# Designing a minibinder for a flavin reductase like domain-containing protein

The target is a flavin reductase like domain-containing protein.

Target sequence: MKKFLSAIIMTTFLFSCGGAHKDTTSSEKSTTDSTDVITYADVKDKSFDDLFRKVEPTELTENVFKLVGKDYSVITAGSDSLYNSMTASWGGWGQLFEVPVTWCFLNASRYTLEFIKKEQSYTMTYFPDQFKDQVIAFGSKSGRSSDKMKETTLTYVKTPSGNITYKEAKLIIECKLVEITETNPKDFYSEKGKEFVEKGKKDGNGKEYHKLVFGDITAVWIRK

Starting binder: MTKEELRKELRKAALEYYYQKLREAVEEYGPDFDDPELQKALDEADDEFDEMLKEIDEFVEELE

This is the structural model for those sequences.
């Protein structure tokens, strides 16, 4: 029970001098010149329109393989009173039915799917590297990490269309649900796909199969 | 330093430790967020963080 306290106290008191290094942090921006550190004070009184500007999907220049595979997507659906976010490391962007779409693979057991189905609308959000740990926390299935997000600095915000996202985002894609397709074990032809199916059987009773979720891109927002 | 200021500083240190454990979990077992070993590691980090917050609260309450 008390195994962490002495280490926490020692670190806190000894590196209050480290916090003292930062006593003049009002000018620290000059030392982090290549990347701006986003604090709660930077966003708390800002509106969505203060923070983001709308762009066309064709204006996106950041590499989708980095965004999806390295930064990870945060999928959020719901309303002011009840919303859910989850981390997805599989997906992409493209064209389907003559319109720009997103897709992602969400495990069928993920609570966020129920919100997506109910709202028919959701966001796909990407964060600066500063918030990578919070992005990882959204990946927890137990939902306990979501409860701990009250200890973070992430600040939810509504888009103009009423979707939920976060003020600390660098890129926000608003999606309107098009299709949720079941992944079928018999439809996997590659050895990687077959391994994925076999792993799902071992890890669960079939509830671990991912659903492929397509959404029309209705808006794209980038940080100003 | 007030009790509330001390609580905040201790919780900040605990949160930094928690974030380090999350990062280590993904480096070891990720990036498949449905991997049961990853989920186990995330749950363990959550448990440690809960215990740290409890220890902090008890310590601060006893300072009178």
């Amino acid at each position: 029970m008390k195994k962490f306290l002495s280490a926490i106290i020692m670190t806190t008191f000894l590196f209050s001098c480290g916090g003292a290094h930062k006593d003049t942090t009002s000018s620290e921006k000059s030392t982090t010149d290549s990347t701006d550190v986003i604090t709660y004070a930077d966003v708390k009184d800002k509106s969505f329109d203060d923070l983001f500007r709308k762009v066309e999907p064709t204006e996106l220049t950041e590499n989708v393989f980095k965004l999806v595979g390295k930064d990870y997507s945060v999928i959020t659906a719901g309303s002011d009173s009840l919303y859910n976010s989850m981390t997805a490391s599989w997906g992409g962007w493209g064209q389907l039915f003559e319109v720009p779409v997103t897709w992602c693979f969400l495990n069928a057991s993920r609570y966020t799917l129920e919100f997506i189905k109910k709202e028919q609308s959701y966001t796909m959000t990407y964060f600066p590297d500063q918030f990578k740990d919070q992005v990882i926390a959204f990946g927890s299935k137990s939902g306990r990490s979501s409860d701990k997000m009250k200890e973070t600095t992430l600040t939810y915000v509504k888009t103009p269309s009423g979707n939920i996202t976060y003020k600390e985002a660098k890129l926000i894609i608003e999606c309107k649900l098009v299709e949720i397709t079941e992944t079928n074990p018999k439809d996997f032809y590659s050895e990687k796909g077959k391994e994925f199916v076999e792993k799902g059987k071992k890890d669960g009773n079939g509830k671990e199969y991912h659903k492929l979720v397509f959404g029309d891109i209705t808006a794209v927002w980038i940080r100003k | 330093m007030t009790k509330e200021e001390l609580r905040k500083e201790l919780r900040k240190a605990a949160l930094e430790y928690y974030y380090q454990k999350l990062r280590e979990a993904v480096e070891e077992y990720g990036p498949d967020f449905d991997d049961p070993e990853l989920q186990k590691a995330l749950d363990e980090a959550d448990d440690e963080f809960d215990e740290m917050l409890k220890e902090i609260d008890e310590f601060v309450e006893e300072l009178e």

Every structure and effect described here is a model's prediction, and none has been checked by experiment.

## The binder's loop and the far end of helix 2

The first candidate is F33R. In the starting binder, our initial reference for comparison, loop residue F33 nestles against target Y72, T87, S89, I136 and G139, and its backbone hydrogen-bonds to R110. Predicted binding is far weaker. The model cannot place the variant reliably, perhaps because a charged arginine suits this partly hydrophobic pocket poorly.

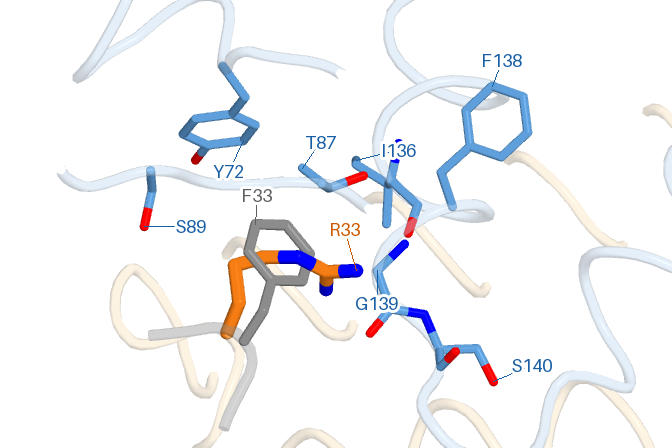
F33R overlaid on the starting pose near target Y72, T87 and I136, with the old side chain gray, the new one orange and target residues blue. These views use one predicted model apiece and draw its polar contacts as dashes; the text follows the consensus of the predictions, so the two can differ.

E55A shortens a helix 2 glutamate that touches target M1, K2 and F4 and hydrogen-bonds to the backbone of K3 through L5. Predicted binding holds about level. Alanine makes no lasting contact, so those bonds probably contribute little.

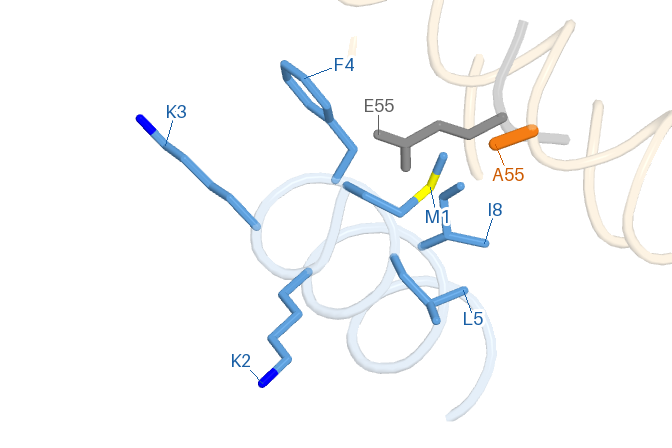
E55A beside target residues M1 through L5.

F33Q+D34T+L42H alters that loop phenylalanine, its neighbor D34, which forms salt bridges with target R110 and K141, and L42, which rests on target S140 from helix 2. The set is predicted to weaken binding greatly. Q33 loses target Y72 and I136, T34 trades the salt bridges for contacts around F105 and N107, and H42 stays on S140. Losing the ring fits the F33R result, though any of these changes could contribute.

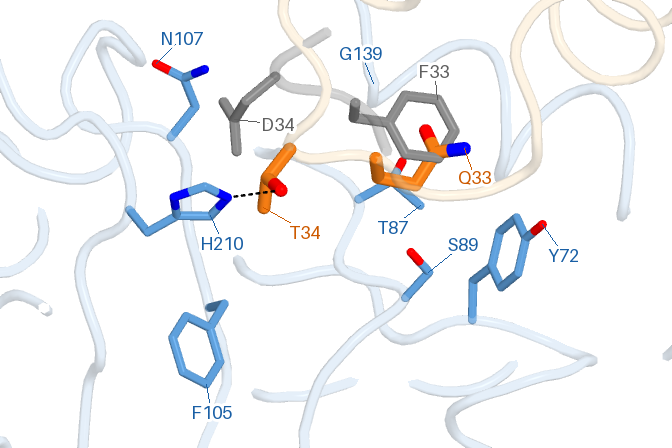
F33Q and D34T with target Y72, T87, S89, N107 and H210.

F59W enlarges a helix 2 aromatic lying against target L5 and I9. Predicted binding is essentially unchanged. Tryptophan touches the same residues, so the extra bulk apparently adds nothing.

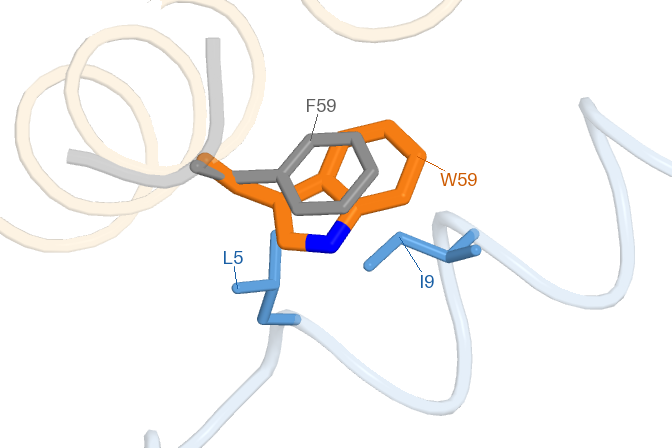
F59W next to target L5 and I9.

## Helix 1 and its neighbors

In L15K+R23L+F49H, the old L15 (helix 1) and F49 (helix 2) both touch target E151, F49 also meets K148, and R23 (helix 1) forms a salt bridge with D133. Predicted binding stays about the same. K15 only grazes the target, H49 lets go, and L23 lies against target K132 and D133. The salt bridge seems dispensable here.

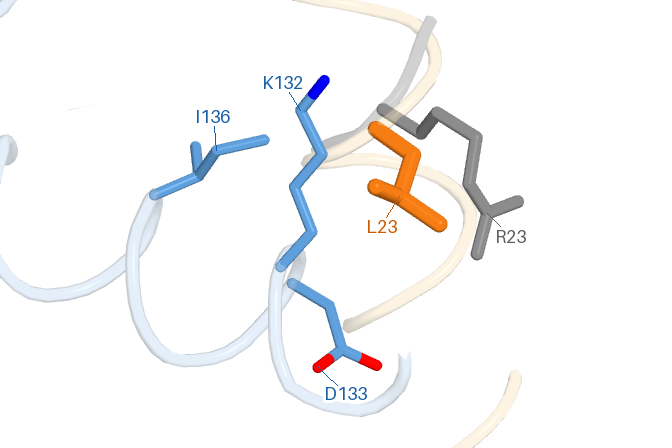
R23L near target K132, D133 and I136.

R23H+D34Y+F59M replaces the partners of target D133, of R110 and K141, and of L5 and I9, respectively. This is predicted to weaken binding. H23 hydrogen-bonds to target D133, M59 keeps only L5, and Y34 sits against W90, F105 and H210. Both D34 salt bridges vanish, as does the F33 backbone bond to target R110, making the loop a plausible but unproven cause.

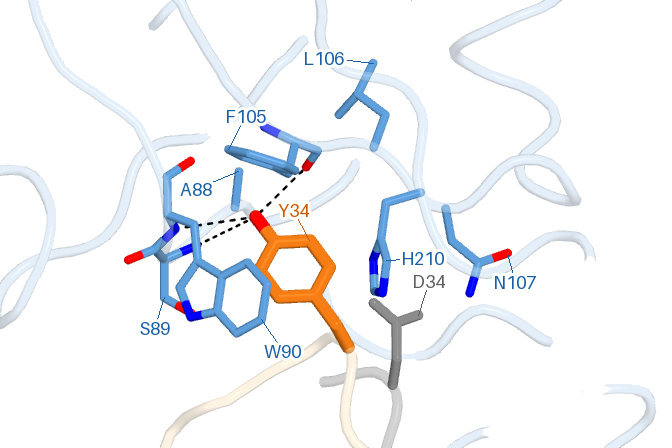
D34Y among target W90, F105, N107 and H210.

R23F+D35E+D50S changes residues that form salt bridges: R23 with target D133, loop residue D35 with K199, and D50 on helix 2 with R144 and K148. Predicted binding is weaker. E35 keeps its bridge, while F23 and S50 merely brush the target. The lost charge pairs may add up, but no single change can be blamed.

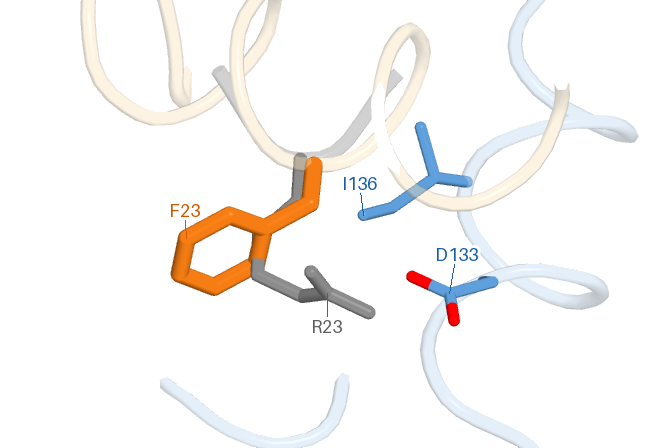
R23F beside target D133 and I136.

L6W puts a large ring at a helix 1 position with no persistent target contact. It makes no real difference to predicted binding. Tryptophan finds no stable partner either, which probably explains why.

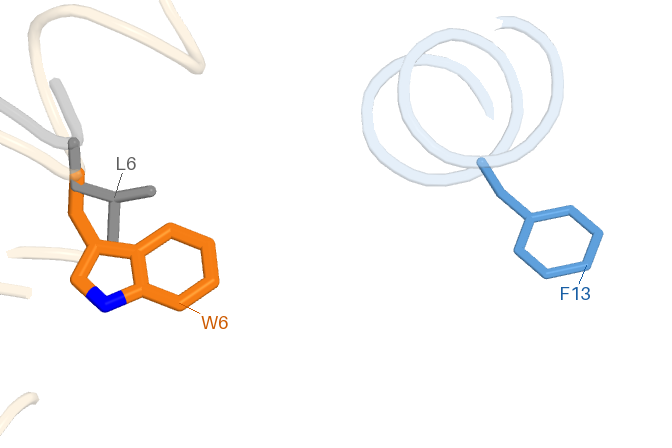
L6W with target F13.

## Along helix 2

Q39I replaces a glutamine early in helix 2 that touches target S140 and K141 and hydrogen-bonds to the backbone of G139 and K141. Predicted binding is stronger, and this candidate becomes the reference. Isoleucine itself only skims target R110 and G139. However, binder D34 and D43 gain hydrogen bonds to the target backbone at N107 and K141, respectively, and binder L42 reaches G139. The benefit may come from letting these neighbors settle differently.

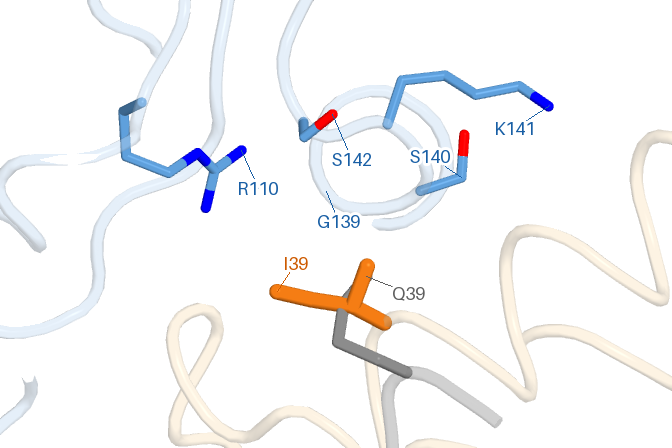
Q39I near target R110 and G139 through S142.

A13K+L22T+E55K changes A13 and L22 on helix 1, which graze target I8 and T12 and rest on A137, respectively, plus E55, still against the target's N-terminus. The combination is predicted to weaken binding. K13 touches target T12, T22 hardly reaches I136, and K55 loses contact. Since E55A was tolerated, reduced hydrophobic packing at 22 is a reasonable suspect, though lysine at 55 could also be repelled by target K2 and K3.

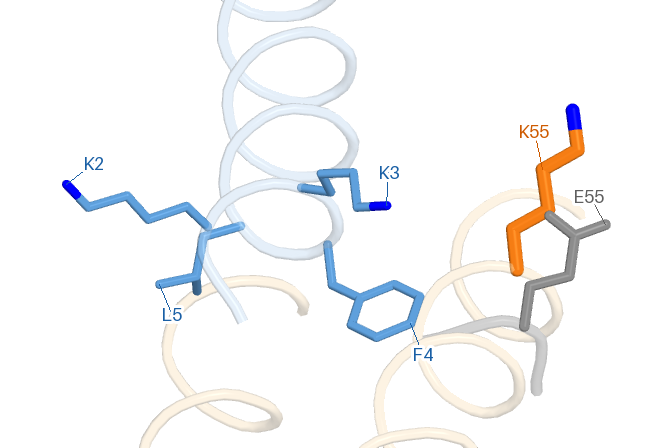
E55K facing target K2 through L5.

D50H replaces an aspartate that has no stable contact in the current reference. Predicted binding is much as before. Histidine only brushes target R144, apparently too lightly to matter.

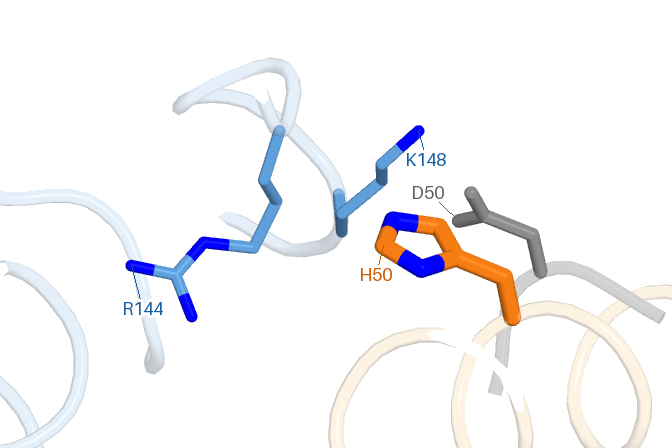
D50H near target R144 and K148.

E48K reverses the charge of a helix 2 residue resting on target F4. Again, predicted binding hardly moves. Lysine gives up that contact, suggesting it is peripheral.

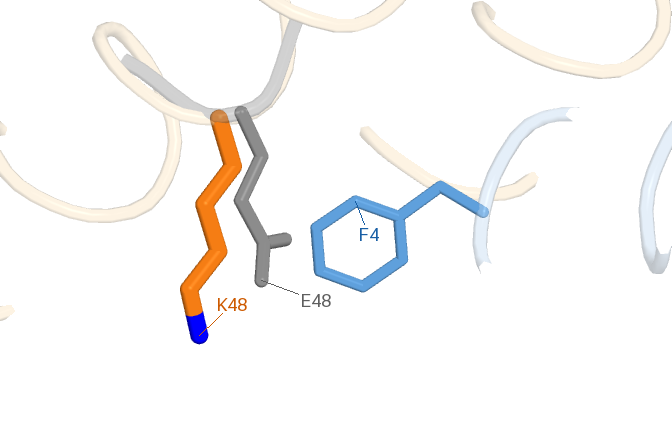
E48K beside target F4.

## Polar contacts and the target's N-terminal helix

Y19H+D32E+D35E changes Y19 on helix 1, which touches target D133 and hydrogen-bonds to Q134, along with D32, against target W90, and the now unpartnered D35, both in the loop. Predicted binding weakens. E32 gains a hydrogen bond to target W90 and E35 a salt bridge to K199, but H19 loses Q134 and binder D34 loses its bridge to R110. The new polar contacts may not repay those losses.

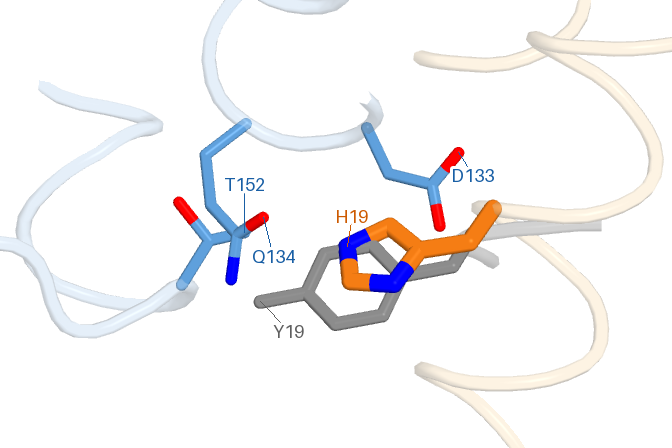
Y19H with target D133, Q134 and T152.

D43Q+D46K+F49N runs along helix 2, where D43 hydrogen-bonds to the target's K141 backbone, D46 hydrogen-bonds to S140, and F49 touches E151. Predicted binding is comparable to the reference. Q43 keeps the backbone bond, K46 pairs with target E151, and N49 disengages. Binder D34 again loses its bridge to R110, so that loss alone need not be costly, and gains and losses may cancel.

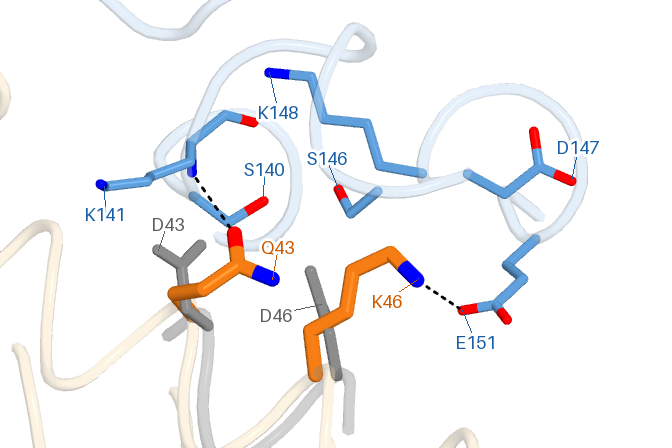
D43Q and D46K near target S140, K141, K148 and E151.

E55L puts a hydrophobic side chain where glutamate bonds to the target's N-terminal backbone. No appreciable shift in binding is predicted. Leucine touches only target F4, further suggesting that those bonds are optional.

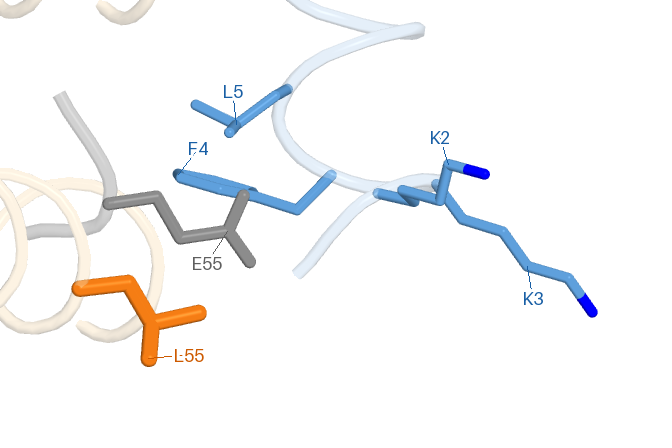
E55L beside target K2 through L5.

L10V trims a helix 1 leucine lying on target I8 and I9. Predicted binding remains similar. Valine meets target I9 and T12, and nearby contacts reshuffle, so this patch seems accommodating.

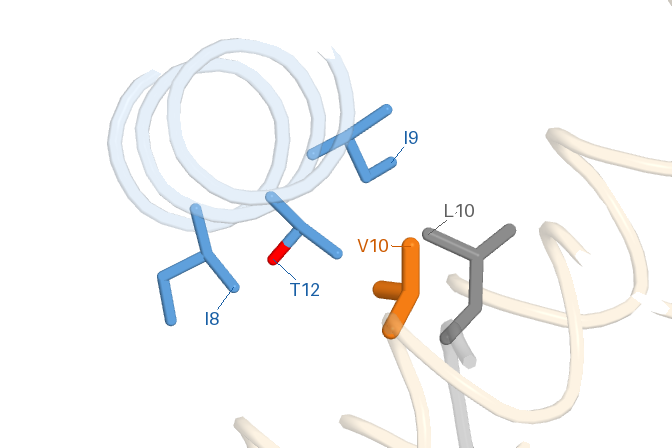
L10V against target I8, I9 and T12.

## The flanks of the loop and the middle of helix 2

R23K+D35E+P36N changes the partner of target D133, the unpartnered D35, and P36, which starts helix 2 against target D203. Predicted binding is much weaker. With no dependable pose, contacts cannot explain the result. Proline may help hold the loop in shape, but it is never changed alone.

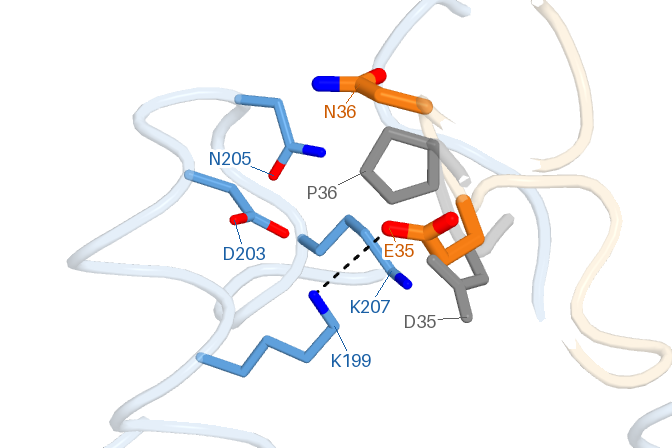
D35E and P36N near target K199, D203, N205 and K207.

D46L+F49Y+D50H alters the middle of helix 2, where D46 hydrogen-bonds to target S140, F49 touches E151, and D50 has no stable partner. These changes are predicted to strengthen binding and are kept. L46 lies against target D147 and K148, Y49 stays on E151, and H50 touches D147 and hydrogen-bonds to E151. Removing two acids near these target carboxylates while adding packing could explain the gain. D50H alone was neutral, so it apparently needs at least one of the other changes.

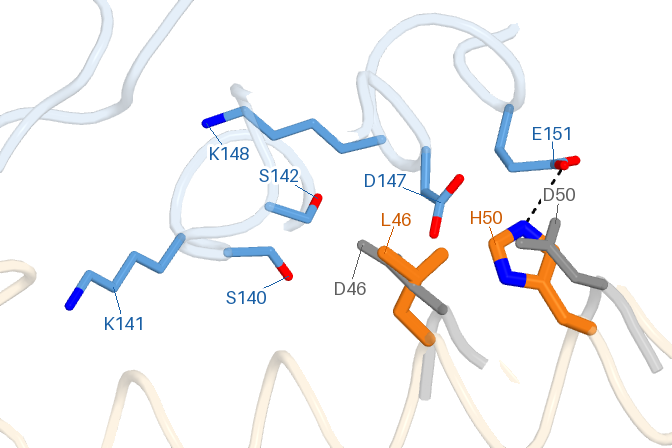
D46L and D50H near target S140, D147, K148 and E151.

## What this target wants from a binder

The best design carries Q39I+D46L+F49Y+D50H, and its predicted binding is far stronger than the starting binder's.

Final binder: MTKEELRKELRKAALEYYYQKLREAVEEYGPDFDDPELIKALDEALDEYHEMLKEIDEFVEELE

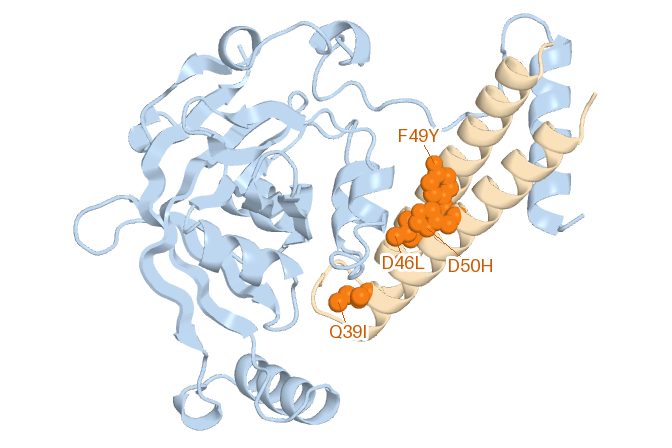
The final complex, with the target pale blue, the binder pale orange and side chains that differ from the start as orange spheres.

The predictions favor a loop anchored by an aromatic F33 in the pocket lined by target Y72, T87, S89 and I136, with arginine there clearly disfavored. They also support keeping an acidic D34 near target R110 and H210, P36 at the start of helix 2, and Y19 and a hydrophobic L22 against the target's D133 to A137 stretch. That evidence comes only from combined changes.

On helix 2, the models prefer isoleucine to glutamine at 39, and leucine, tyrosine and histidine together at 46, 49 and 50, facing target D147, K148 and E151. Binder L10, M52 and F59 supply hydrophobic contacts to the target's N-terminal helix, but neither resizing 10 or 59 nor the single changes at 6, 48 and 55 improve predicted binding.

Avoid disturbing the loop, since every candidate that alters it has weaker predicted binding, even when it gains a salt bridge or hydrogen bond.